# Antibody Fv substitutions against a transposase

Transposase target: MLRFANDLRVYLYREPVDFRCGINTLAVLVEESMRLDPLAGAVYAFRNRKCDRIKLLLYERTGFWLLLRRLEEDRFVWPRRDEDVIELTTQQLHWLLDGIDIDALRRHPARHYEHAG

Starting Fv, with heavy chain (HC) and light chain (LC) each numbered sequentially: VH: EVQLVQSGAEVKKPGASVKVSCKASGYTFTNYTMHWVRQAPGQGLEWIGGIRALFDYIKYRQKFQGRVTMTADTSTSTVYMELSSLRSEDTAVYYCARQGLGADPRYRTRFFDVWGQGTLVTVSS VL: DVQVTQSPSSLSASVGDRVTITCRSSQSLQLKPGLYLLSWYLHKPGKAPQLLIYEASNRASGVPDRFSGSGSGTDFTLTISSLQPEDFATYYCMQRQHPPLTFGQGTKVEIK

A model of the two together, with the target as the first chain:
């Protein structure tokens, strides 16, 4: 299972992006639209319009990783926030990647975890 | 020490082109966007465009689109701005300027932390 | 384009005076709560512009304590608490929240 360190910074872009974008275009989006540093070793998360795909951009040591995850039968449940850039914890990123509604989980985290595990 | 050193003054005739250089030192050149700003006599400051060499990304102010070309040479840490079809209103001091990190270094929000000394371009017949 | 407008366009002052310059934006310059993408510059003829204030309120390195920036949203202020002889210059605000980045028209501070 893909896992990230607990102290990793995670930034979610609220609006959908064109998933034909590659590393350079997403890095520019991090700098120009999110005003963040694509080289800082944080994870930057993007969705397509259908929200059935997520891209994760991460700079590690000397290069970029671009990770694509596609849900075959479901859609990711994107956080419902007003700001264009949403900061997540590593745990919230894992829930998002599993297709879980982070905002609903915040209301009932104990019951949800008991069912899951 | 971070420094930006520009090429010397130029005198050009209308219709010619000028290419101004900006050599960066004291930092990792490809980690920062370089911008160009000008000031014509008796006028305020005007942004021309920016180049982010690592990502092959260039953005021009619309008014200069088609007349300005920015390039970078990463082996010499140098940015170039070329302005073509010069007119008398292009007479100005041209500055390069670096986009730096904010107070929180997770953000690239210090506009602009370092400036070149300026290059006077005079366009006269 | 988002316009930033400075007031006044010029002023005359004496050494030791408190000087206040305002910059107003047609749209909010907030990136996130507490972070506003507005800068202030000092500019003298024949010299490069000097960054005084970035993110609306942060003094740049080497800038004297007499310079301060304040404001939020659409309204911002540069204050010089006690004007010095080297402070007679033109001052510019600049916004970068809304591309393309735009400068104010400038405020000339002259010796009285």
């Amino acid at each position: 299972m893909l896992r990230f360190a607990n102290d990793l910074r995670v930034y979610l872009y609220r609006e959908p992006v064109d998933f034909r974008c590659g590393i350079n275009t997403l890095a520019v989006l991090v700098e120009e639209s999110m005003r963040l540093d694509p080289l800082a070793g944080a994870v930057y998360a993007f969705r397509n319009r259908k929200c059935d795909r997520i891209k994760l951009l991460l700079y590690e040591r000397t290069g970029f990783w671009l990770l694509l995850r596609r849900l075959e039968e479901d859609r990711f449940v994107w956080p419902r926030r007003d700001e264009d850039v949403i900061e997540l914890t590593t745990q919230q990123l894992h829930w998002l990647l599993d297709g879980i509604d982070i905002d609903a989980l915040r209301r009932h985290p104990a019951r949800h975890y008991e069912h899951a595990g | 020490e971070v420094q930006l050193v520009q090429s010397g003054a130029e005198v050009k005739k209308p219709g010619a082109s000028v290419k101004v250089s900006c050599k960066a030192s004291g930092y990792t050149f490809t980690n920062y966007t370089m911008h160009w700003v000008r000031q014509a006599p008796g006028q305020g400051l005007e942004w021309i465009g920016g180049i982010r060499a690592l990502f092959d990304y260039i953005k021009y102010r619309q008014k200069f689109q088609g007349r300005v070309t920015m390039t970078a040479d990463t082996s010499t840490s140098t940015v170039y701005m070329e302005l073509s079809s010069l007119r008398s209103e292009d007479t100005a001091v041209y500055y390069c300027a670096r986009q730096g990190l904010g107070a929180d270094p997770r953000y690239r929000t210090r506009f602009f932390d370092v400036w070149g000394q300026g290059t006077l371009v005079t366009v006269s017949s | 384009d988002v316009q930033v407008t400075q007031s006044p366009s010029s002023l005359s002052a004496s050494v030791g005076d408190r000087v206040t310059i305002t910059c107003r934006s047609s749209q909010s310059l907030q990136l996130k709560p507490g972070l506003y993408l507005l800068s202030w510059y000092l500019h003298k003829p024949g010299k490069a512009p000097q960054l005084l204030i970035y993110e609306a309120s942060n003094r740049a390195s080497g800038v004297p304590d007499r310079f301060s920036g304040s404001g939020s949203g659409t309204d911002f202020t540069l204050t010089i608490s006690s004007l010095q002889p080297e402070d007679f210059a033109t001052y510019y605000c600049m916004q970068r929240q809304h591309p393309p980045l735009t400068f104010g028209q400038g405020t000339k501070v002259e010796i009285k």

All structures and binding effects here are computed, not measured.

## HC CDR2, HC CDR3 and the LC loops

Round 1 makes HC L54S/LC Q97F. HC Leu54 rests on target Leu39, and LC Gln97 has a backbone hydrogen bond with target Arg35. Predicted affinity turns out lower, so the starting design remains the parent, the best design so far. The variant cannot be placed reliably, leaving no contacts to explain the drop.

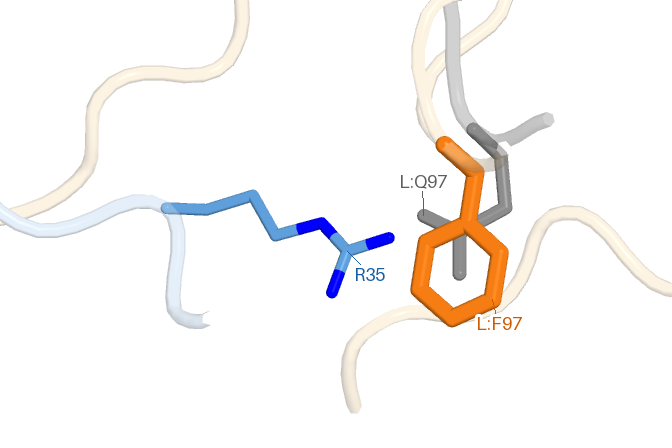
LC Q97F beside target Arg35, with the old side chain gray, the new one orange and the target blue. In every panel, a dashed line is a polar contact in that particular model; the text goes by what most predictions agree on, which may be fewer bonds.

Round 2 tries HC R52H/LC H98E. HC Arg52 salt-bridges target Glu31, while LC His98 grazes target Arg35. With both in place, the target is predicted to be engaged about as well as by the parent, which stays. HC His52 loses the bridge and LC Glu98 remains peripheral. A new hydrogen bond from HC Asp56 to target Asn24 may compensate.

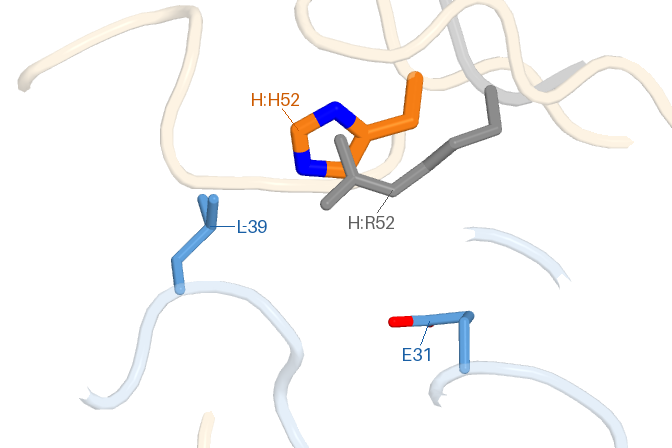
HC R52H with target Glu31 and Leu39.

Round 3 is HC R106T/LC Q97P. HC Arg106 contacts target Arg9, Tyr11, Glu87 and the Asp37 backbone, and LC Gln97 bonds to target Arg35. The binder is now expected to bind less readily, and its pose is uncertain. Both Gln97 replacements have accompanied a decline, though neither came alone.

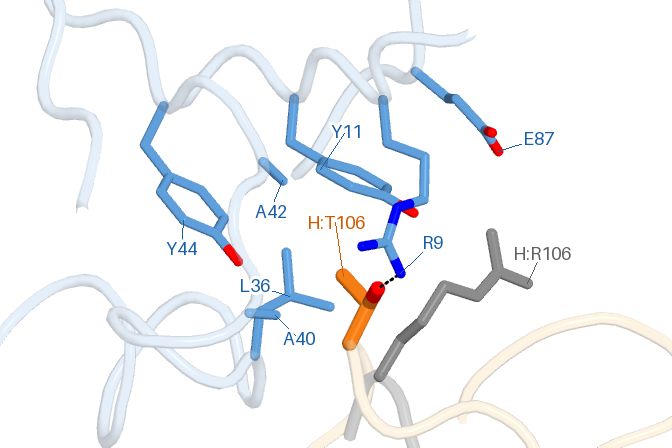
HC R106T among target residues including Arg9, Tyr11 and Glu87.

Round 4, HC Y57H/LC L31Y, changes residues lying against target Val28 and Arg35, respectively. Bottom line: predicted binding is essentially unaffected, and the parent stays. Both contacts survive, which may explain the tolerance. LC Tyr31 adds a hydrogen bond to the target Met34 backbone without evident net benefit.

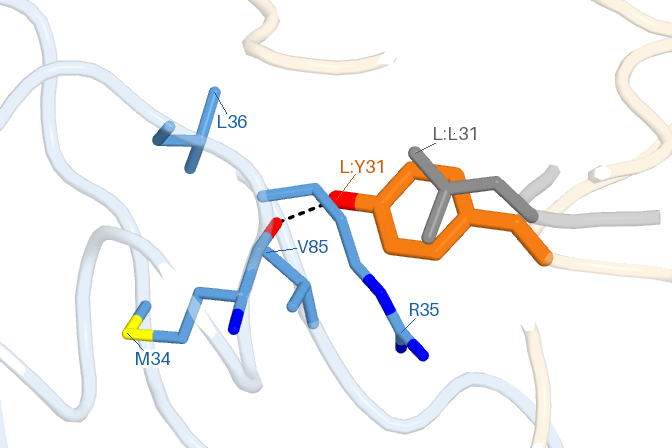
LC L31Y with target Met34, Arg35, Leu36 and Val85.

Round 5 makes HC R52M/R108F. Both arginines pair with target Glu31, and HC Arg108 also holds target Asp37 and the Arg35 backbone. Computed affinity turns out far lower. No dependable pose emerges, but two hydrophobic replacements plausibly leave these carboxylates short of polar partners.

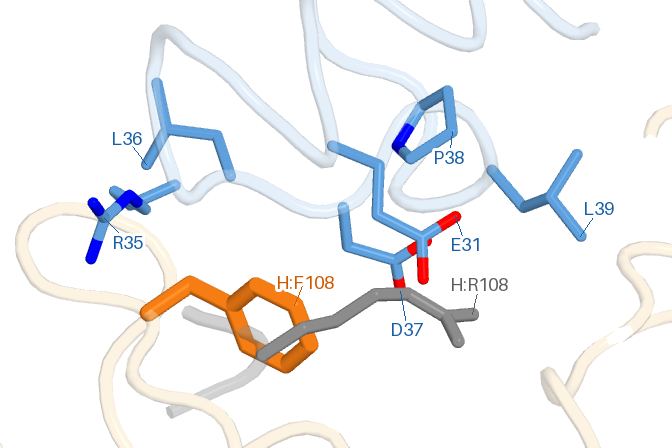
HC R108F near target Glu31 and the Arg35 to Leu39 loop.

Round 6 changes the same acid-binding pair through HC R52K/R108N. The modelled target is engaged about as well as by the parent, which is retained. HC Lys52 keeps the salt bridge to target Glu31, while HC Asn108 hydrogen-bonds to that acid and preserves the backbone bond. Polar partners seem sufficient here, even without arginine.

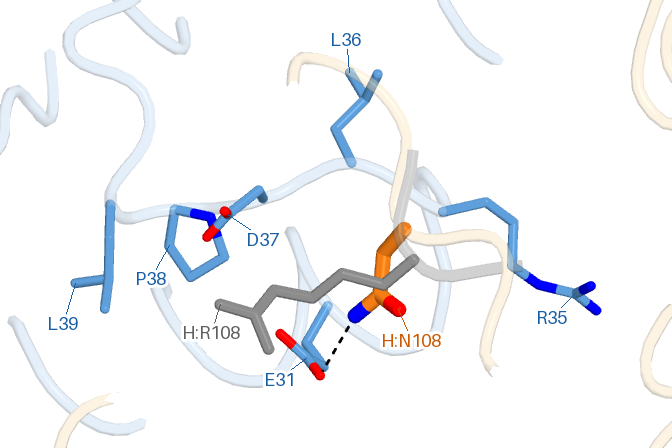
HC R108N near target Glu31 and the Arg35 to Leu39 loop.

## HC CDR1 and the patch around target Arg9

Round 7 introduces HC N31R/R106Y. HC Asn31 only brushes target Glu31 and Leu39. HC Arg106 bridges to target Glu87 but sits close to the positive target Arg9. The binder is now predicted to bind far more readily, and it becomes the parent.

HC Arg31 lies against target Leu39. HC Tyr106 packs with target Arg9, Ala40 and Ala42 and keeps the backbone bond to target Asp37, while HC Asp104 gains a salt bridge to target Arg9. A neutral ring probably relieves repulsion and covers the small alanines, although the two substitutions' contributions cannot be separated.

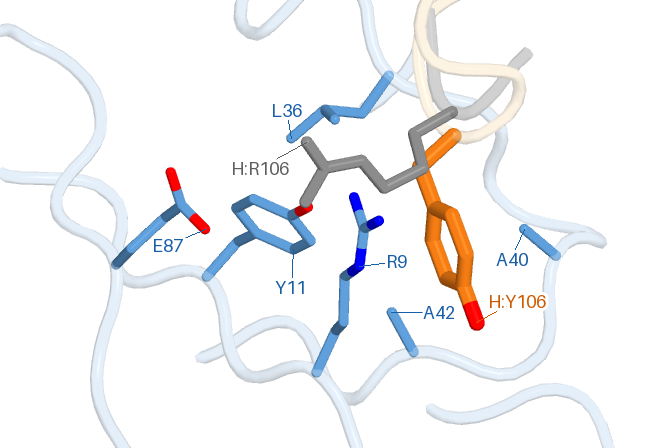
HC R106Y among target residues including Arg9, Ala40 and Ala42.

Round 8 tests HC F55L/Y106R. HC Phe55 spans target Asn24, Ala27, Val28, Pro38 and Phe64, and HC Tyr106 covers the alanine patch. The bottom line is poorer predicted binding. HC Leu55 reaches target Pro38, Leu39 and Phe64 but loses the helix, and HC Arg106 again puts positive charge beside target Arg9. Either could be costly.

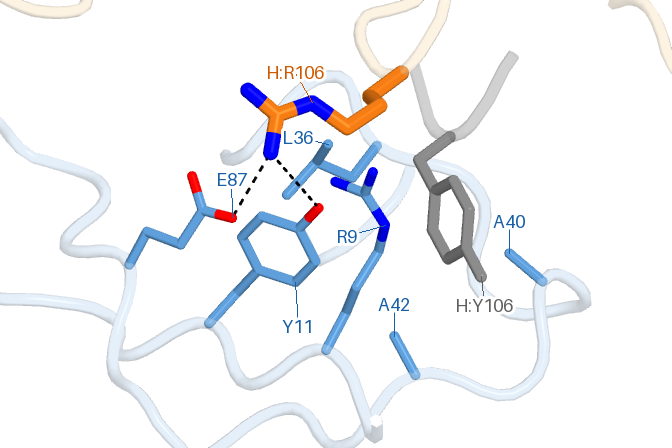
HC Y106R among target residues including Arg9, Tyr11 and Glu87.

Round 9 is HC T33H/Y106R. HC Thr33 hydrogen-bonds to target Glu31, and HC Tyr106 sits against target Arg9 and the alanines. Predicted affinity comes out much lower. HC His33 keeps its hydrogen bond, but HC Arg106 gives up the alanines and HC Asp104 loses target Arg9. Repulsion is again a likely factor, this time with no offsetting bridge to target Glu87.

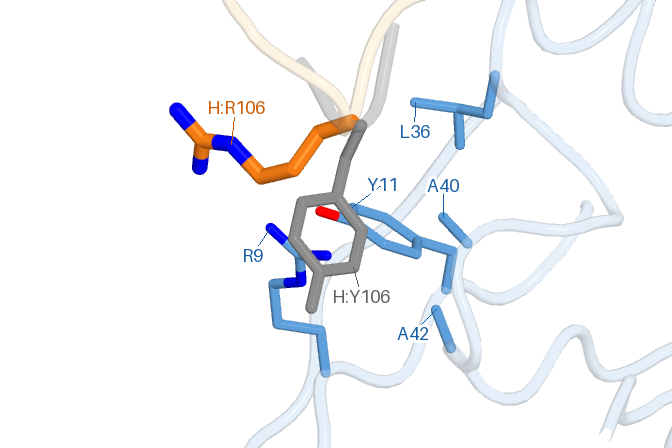
HC Y106R with target Arg9, Tyr11, Leu36, Ala40 and Ala42.

Round 10 makes HC R31L/K59Y. HC Arg31 leans on target Leu39, while HC Lys59 hardly reaches target Glu32. With these in place, computed engagement is far worse than the parent's. Both new residues make only glancing contact, and LC Arg96 loses its bridge to target Glu32. Leucine may lack arginine's reach, and removing positive charges near an acidic surface could also hurt.

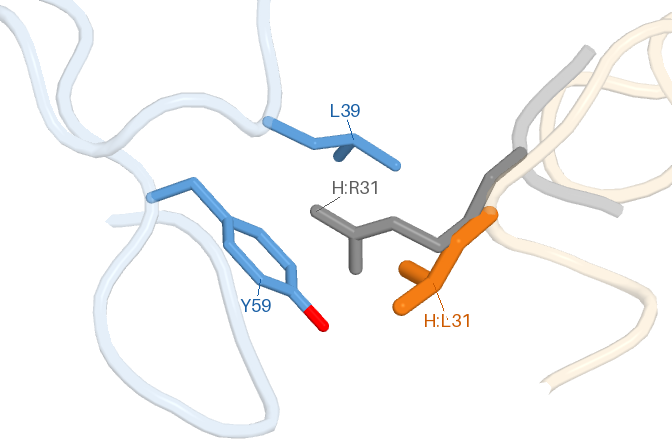
HC R31L with target Leu39 and Tyr59.

## Around target Arg35 and the neighboring helix

Round 11 is a lone substitution, LC L37F, at a leucine resting on target Arg35. The binder is expected to bind less readily. The ring still meets that arginine, but the HC loses its links from Thr33, Asp104 and Arg108 to target Glu31, Arg9 and the Asp37 carboxylate, respectively. HC Arg108 bridges to target Glu31 instead, so the cost may lie in a shifted interface.

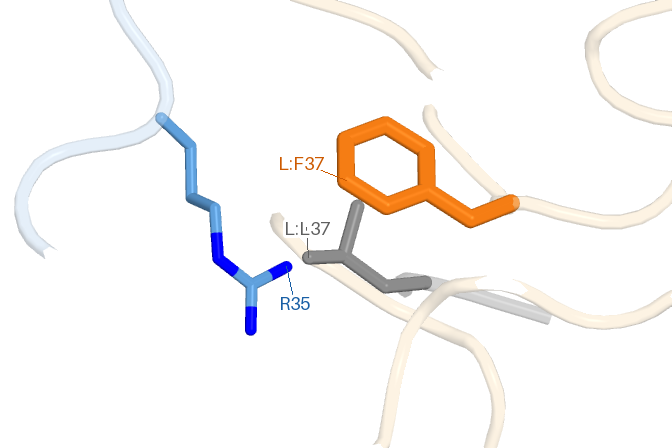
LC L37F beside target Arg35.

Round 12 tries HC I58T/LC R96Q. HC Ile58 has no lasting target contact. LC Arg96 bridges to target Glu32 and has a backbone hydrogen bond with target Arg35, whose like charge is close. Bottom line: improved predicted binding, and a new parent.

HC Thr58 stays off the target, LC Gln96 merely skims target Arg35, and HC Arg31 gains a salt bridge to target Asp37. Reduced repulsion is a plausible reason, though an indirect effect of the threonine cannot be excluded.

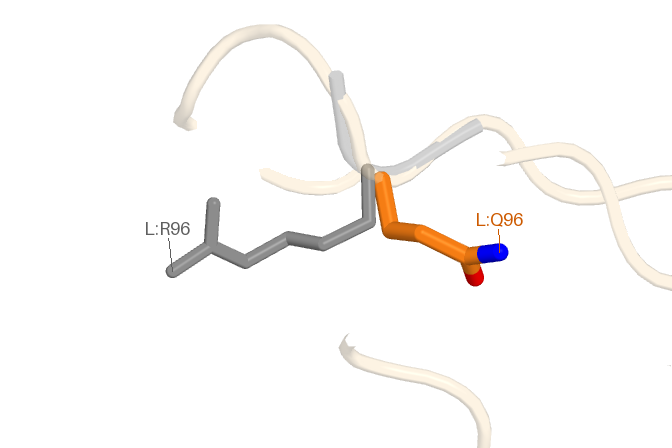
LC R96Q, with the old binder overlaid on the new pose and no target residue near enough to draw.

Round 13 makes HC R31S/F55M. HC Arg31 holds target Asp37 and Leu39, and HC Phe55 lies between the target helix, Pro38 and Phe64. Modelled affinity turns out far lower. HC Ser31 loses the salt bridge, while HC Met55 keeps only target Ala27, Val28 and Pro38. Lost charge and lost aromatic surface probably both matter.

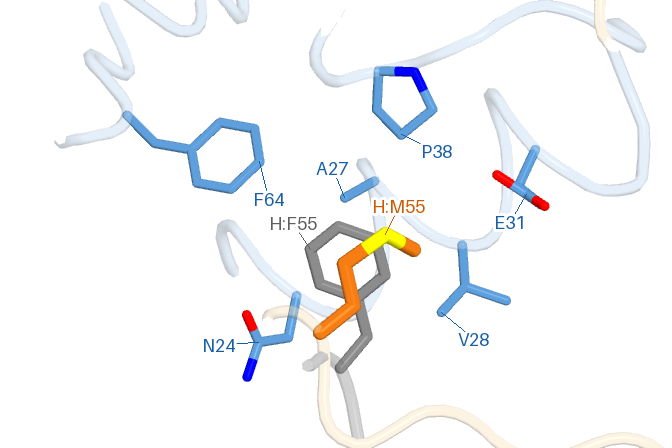
HC F55M with target Asn24, Ala27, Val28, Glu31, Pro38 and Phe64.

Round 14 is HC Y107M/LC L37W. HC Tyr107 packs against target Leu36, and LC Leu37 now only grazes target Arg35. Predicted engagement roughly matches that of the parent, which stays. Both replacements touch the target lightly, suggesting that this parent depends little on packing at either site.

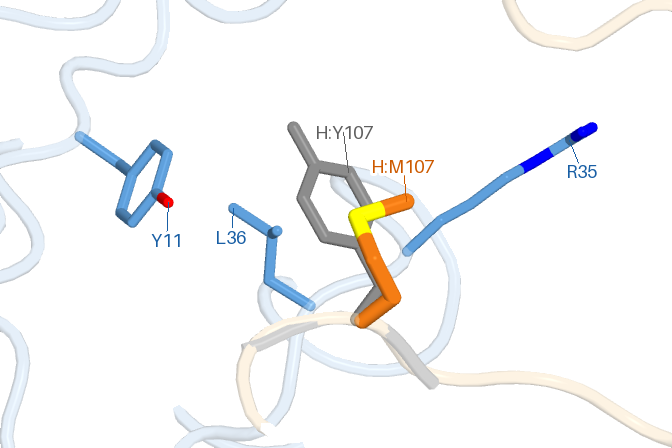
HC Y107M with target Tyr11, Arg35 and Leu36.

Round 15, HC R31T/R52P, replaces the arginines paired with target Asp37 and Glu31, respectively. The binder is now predicted to bind much less readily. Both bridges disappear, and new ones from HC Asp104 and Arg108 apparently cannot compensate. Proline might also strain HC CDR2.

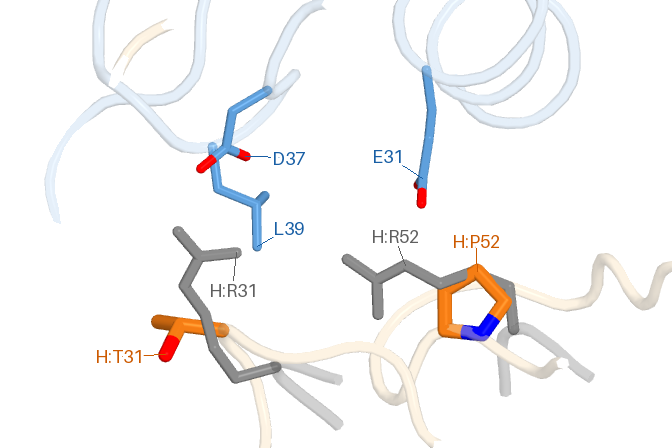
HC R31T/R52P with target Glu31, Asp37 and Leu39.

Round 16 makes LC L37D alone, at the leucine skimming target Arg35. The bottom line is better predicted binding, and this becomes the parent. LC Asp37 forms a salt bridge with target Arg35, while HC Tyr106 and Tyr107 gain packing against target Tyr11. Since neither aromatic variant at this position brought a gain, complementary charge seems more useful than bulk.

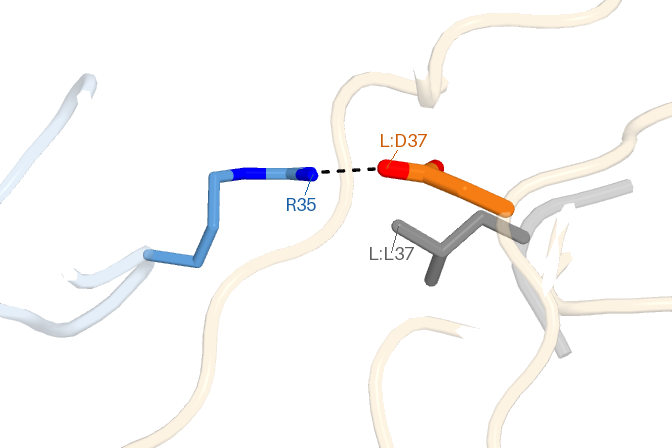
LC L37D beside target Arg35.

Round 17 tests HC F55N/LC D37L. HC Phe55 covers the target patch around Val28, Pro38 and Phe64, and LC Asp37 pairs with target Arg35. Computed affinity turns out far lower. HC Asn55 scarcely meets the helix, and the LC salt bridge is gone. The leucine undoes the previous round, and a small polar amide probably fits this mostly hydrophobic patch poorly.

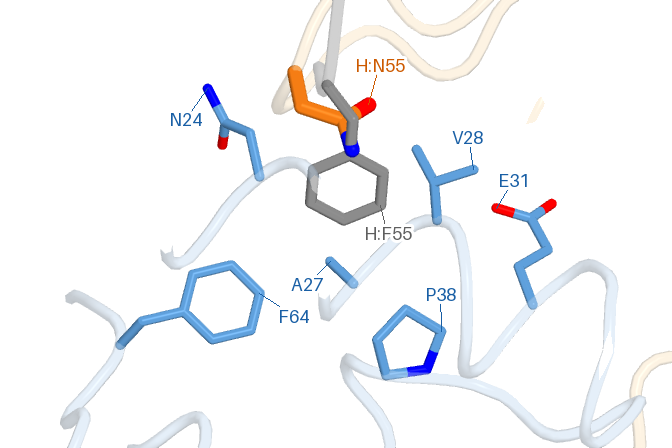
HC F55N with target Asn24, Ala27, Val28, Glu31, Pro38 and Phe64.

## The whole interface

The best design is the round 16 variant, carrying HC N31R/I58T/R106Y and LC L37D/R96Q. It is predicted to bind far better than the start, with a confidently modelled interface.

Its sequence: VH: EVQLVQSGAEVKKPGASVKVSCKASGYTFTRYTMHWVRQAPGQGLEWIGGIRALFDYTKYRQKFQGRVTMTADTSTSTVYMELSSLRSEDTAVYYCARQGLGADPYYRTRFFDVWGQGTLVTVSS VL: DVQVTQSPSSLSASVGDRVTITCRSSQSLQLKPGLYDLSWYLHKPGKAPQLLIYEASNRASGVPDRFSGSGSGTDFTLTISSLQPEDFATYYCMQQQHPPLTFGQGTKVEIK

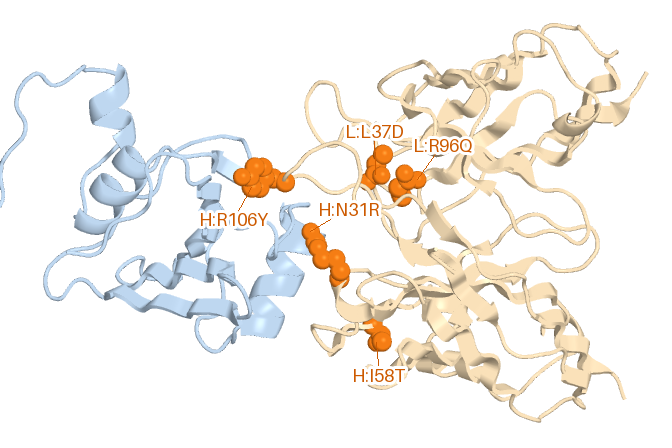
The final complex, with the target pale blue, the binder pale orange and side chains that differ from the start as orange spheres.

The predictions favor two aromatic anchors: HC Phe55 between the target helix, Pro38 and Phe64, and HC Tyr106 over target Arg9, Tyr11, Ala40 and Ala42. They also favor a long, positive side chain at HC 31 to reach target Asp37 and Leu39. HC 52 and 108 accept some polar alternatives beside the target's acids, and backbone bonds tie HC 106 and 108 to the target loop. These preferences all come from paired substitutions, so individual contributions remain inferences.

The clearest single preference is aspartate at LC 37, opposite target Arg35. Nearby, the models favor a neutral LC 96 and keeping LC Gln97, while HC 57, HC 107, LC 31 and LC 98 look more forgiving. They argue against arginine at HC 106, non-aromatic residues at HC 55, shorter side chains at HC 31, phenylalanine at LC 37, and making HC 52 and 108 hydrophobic together.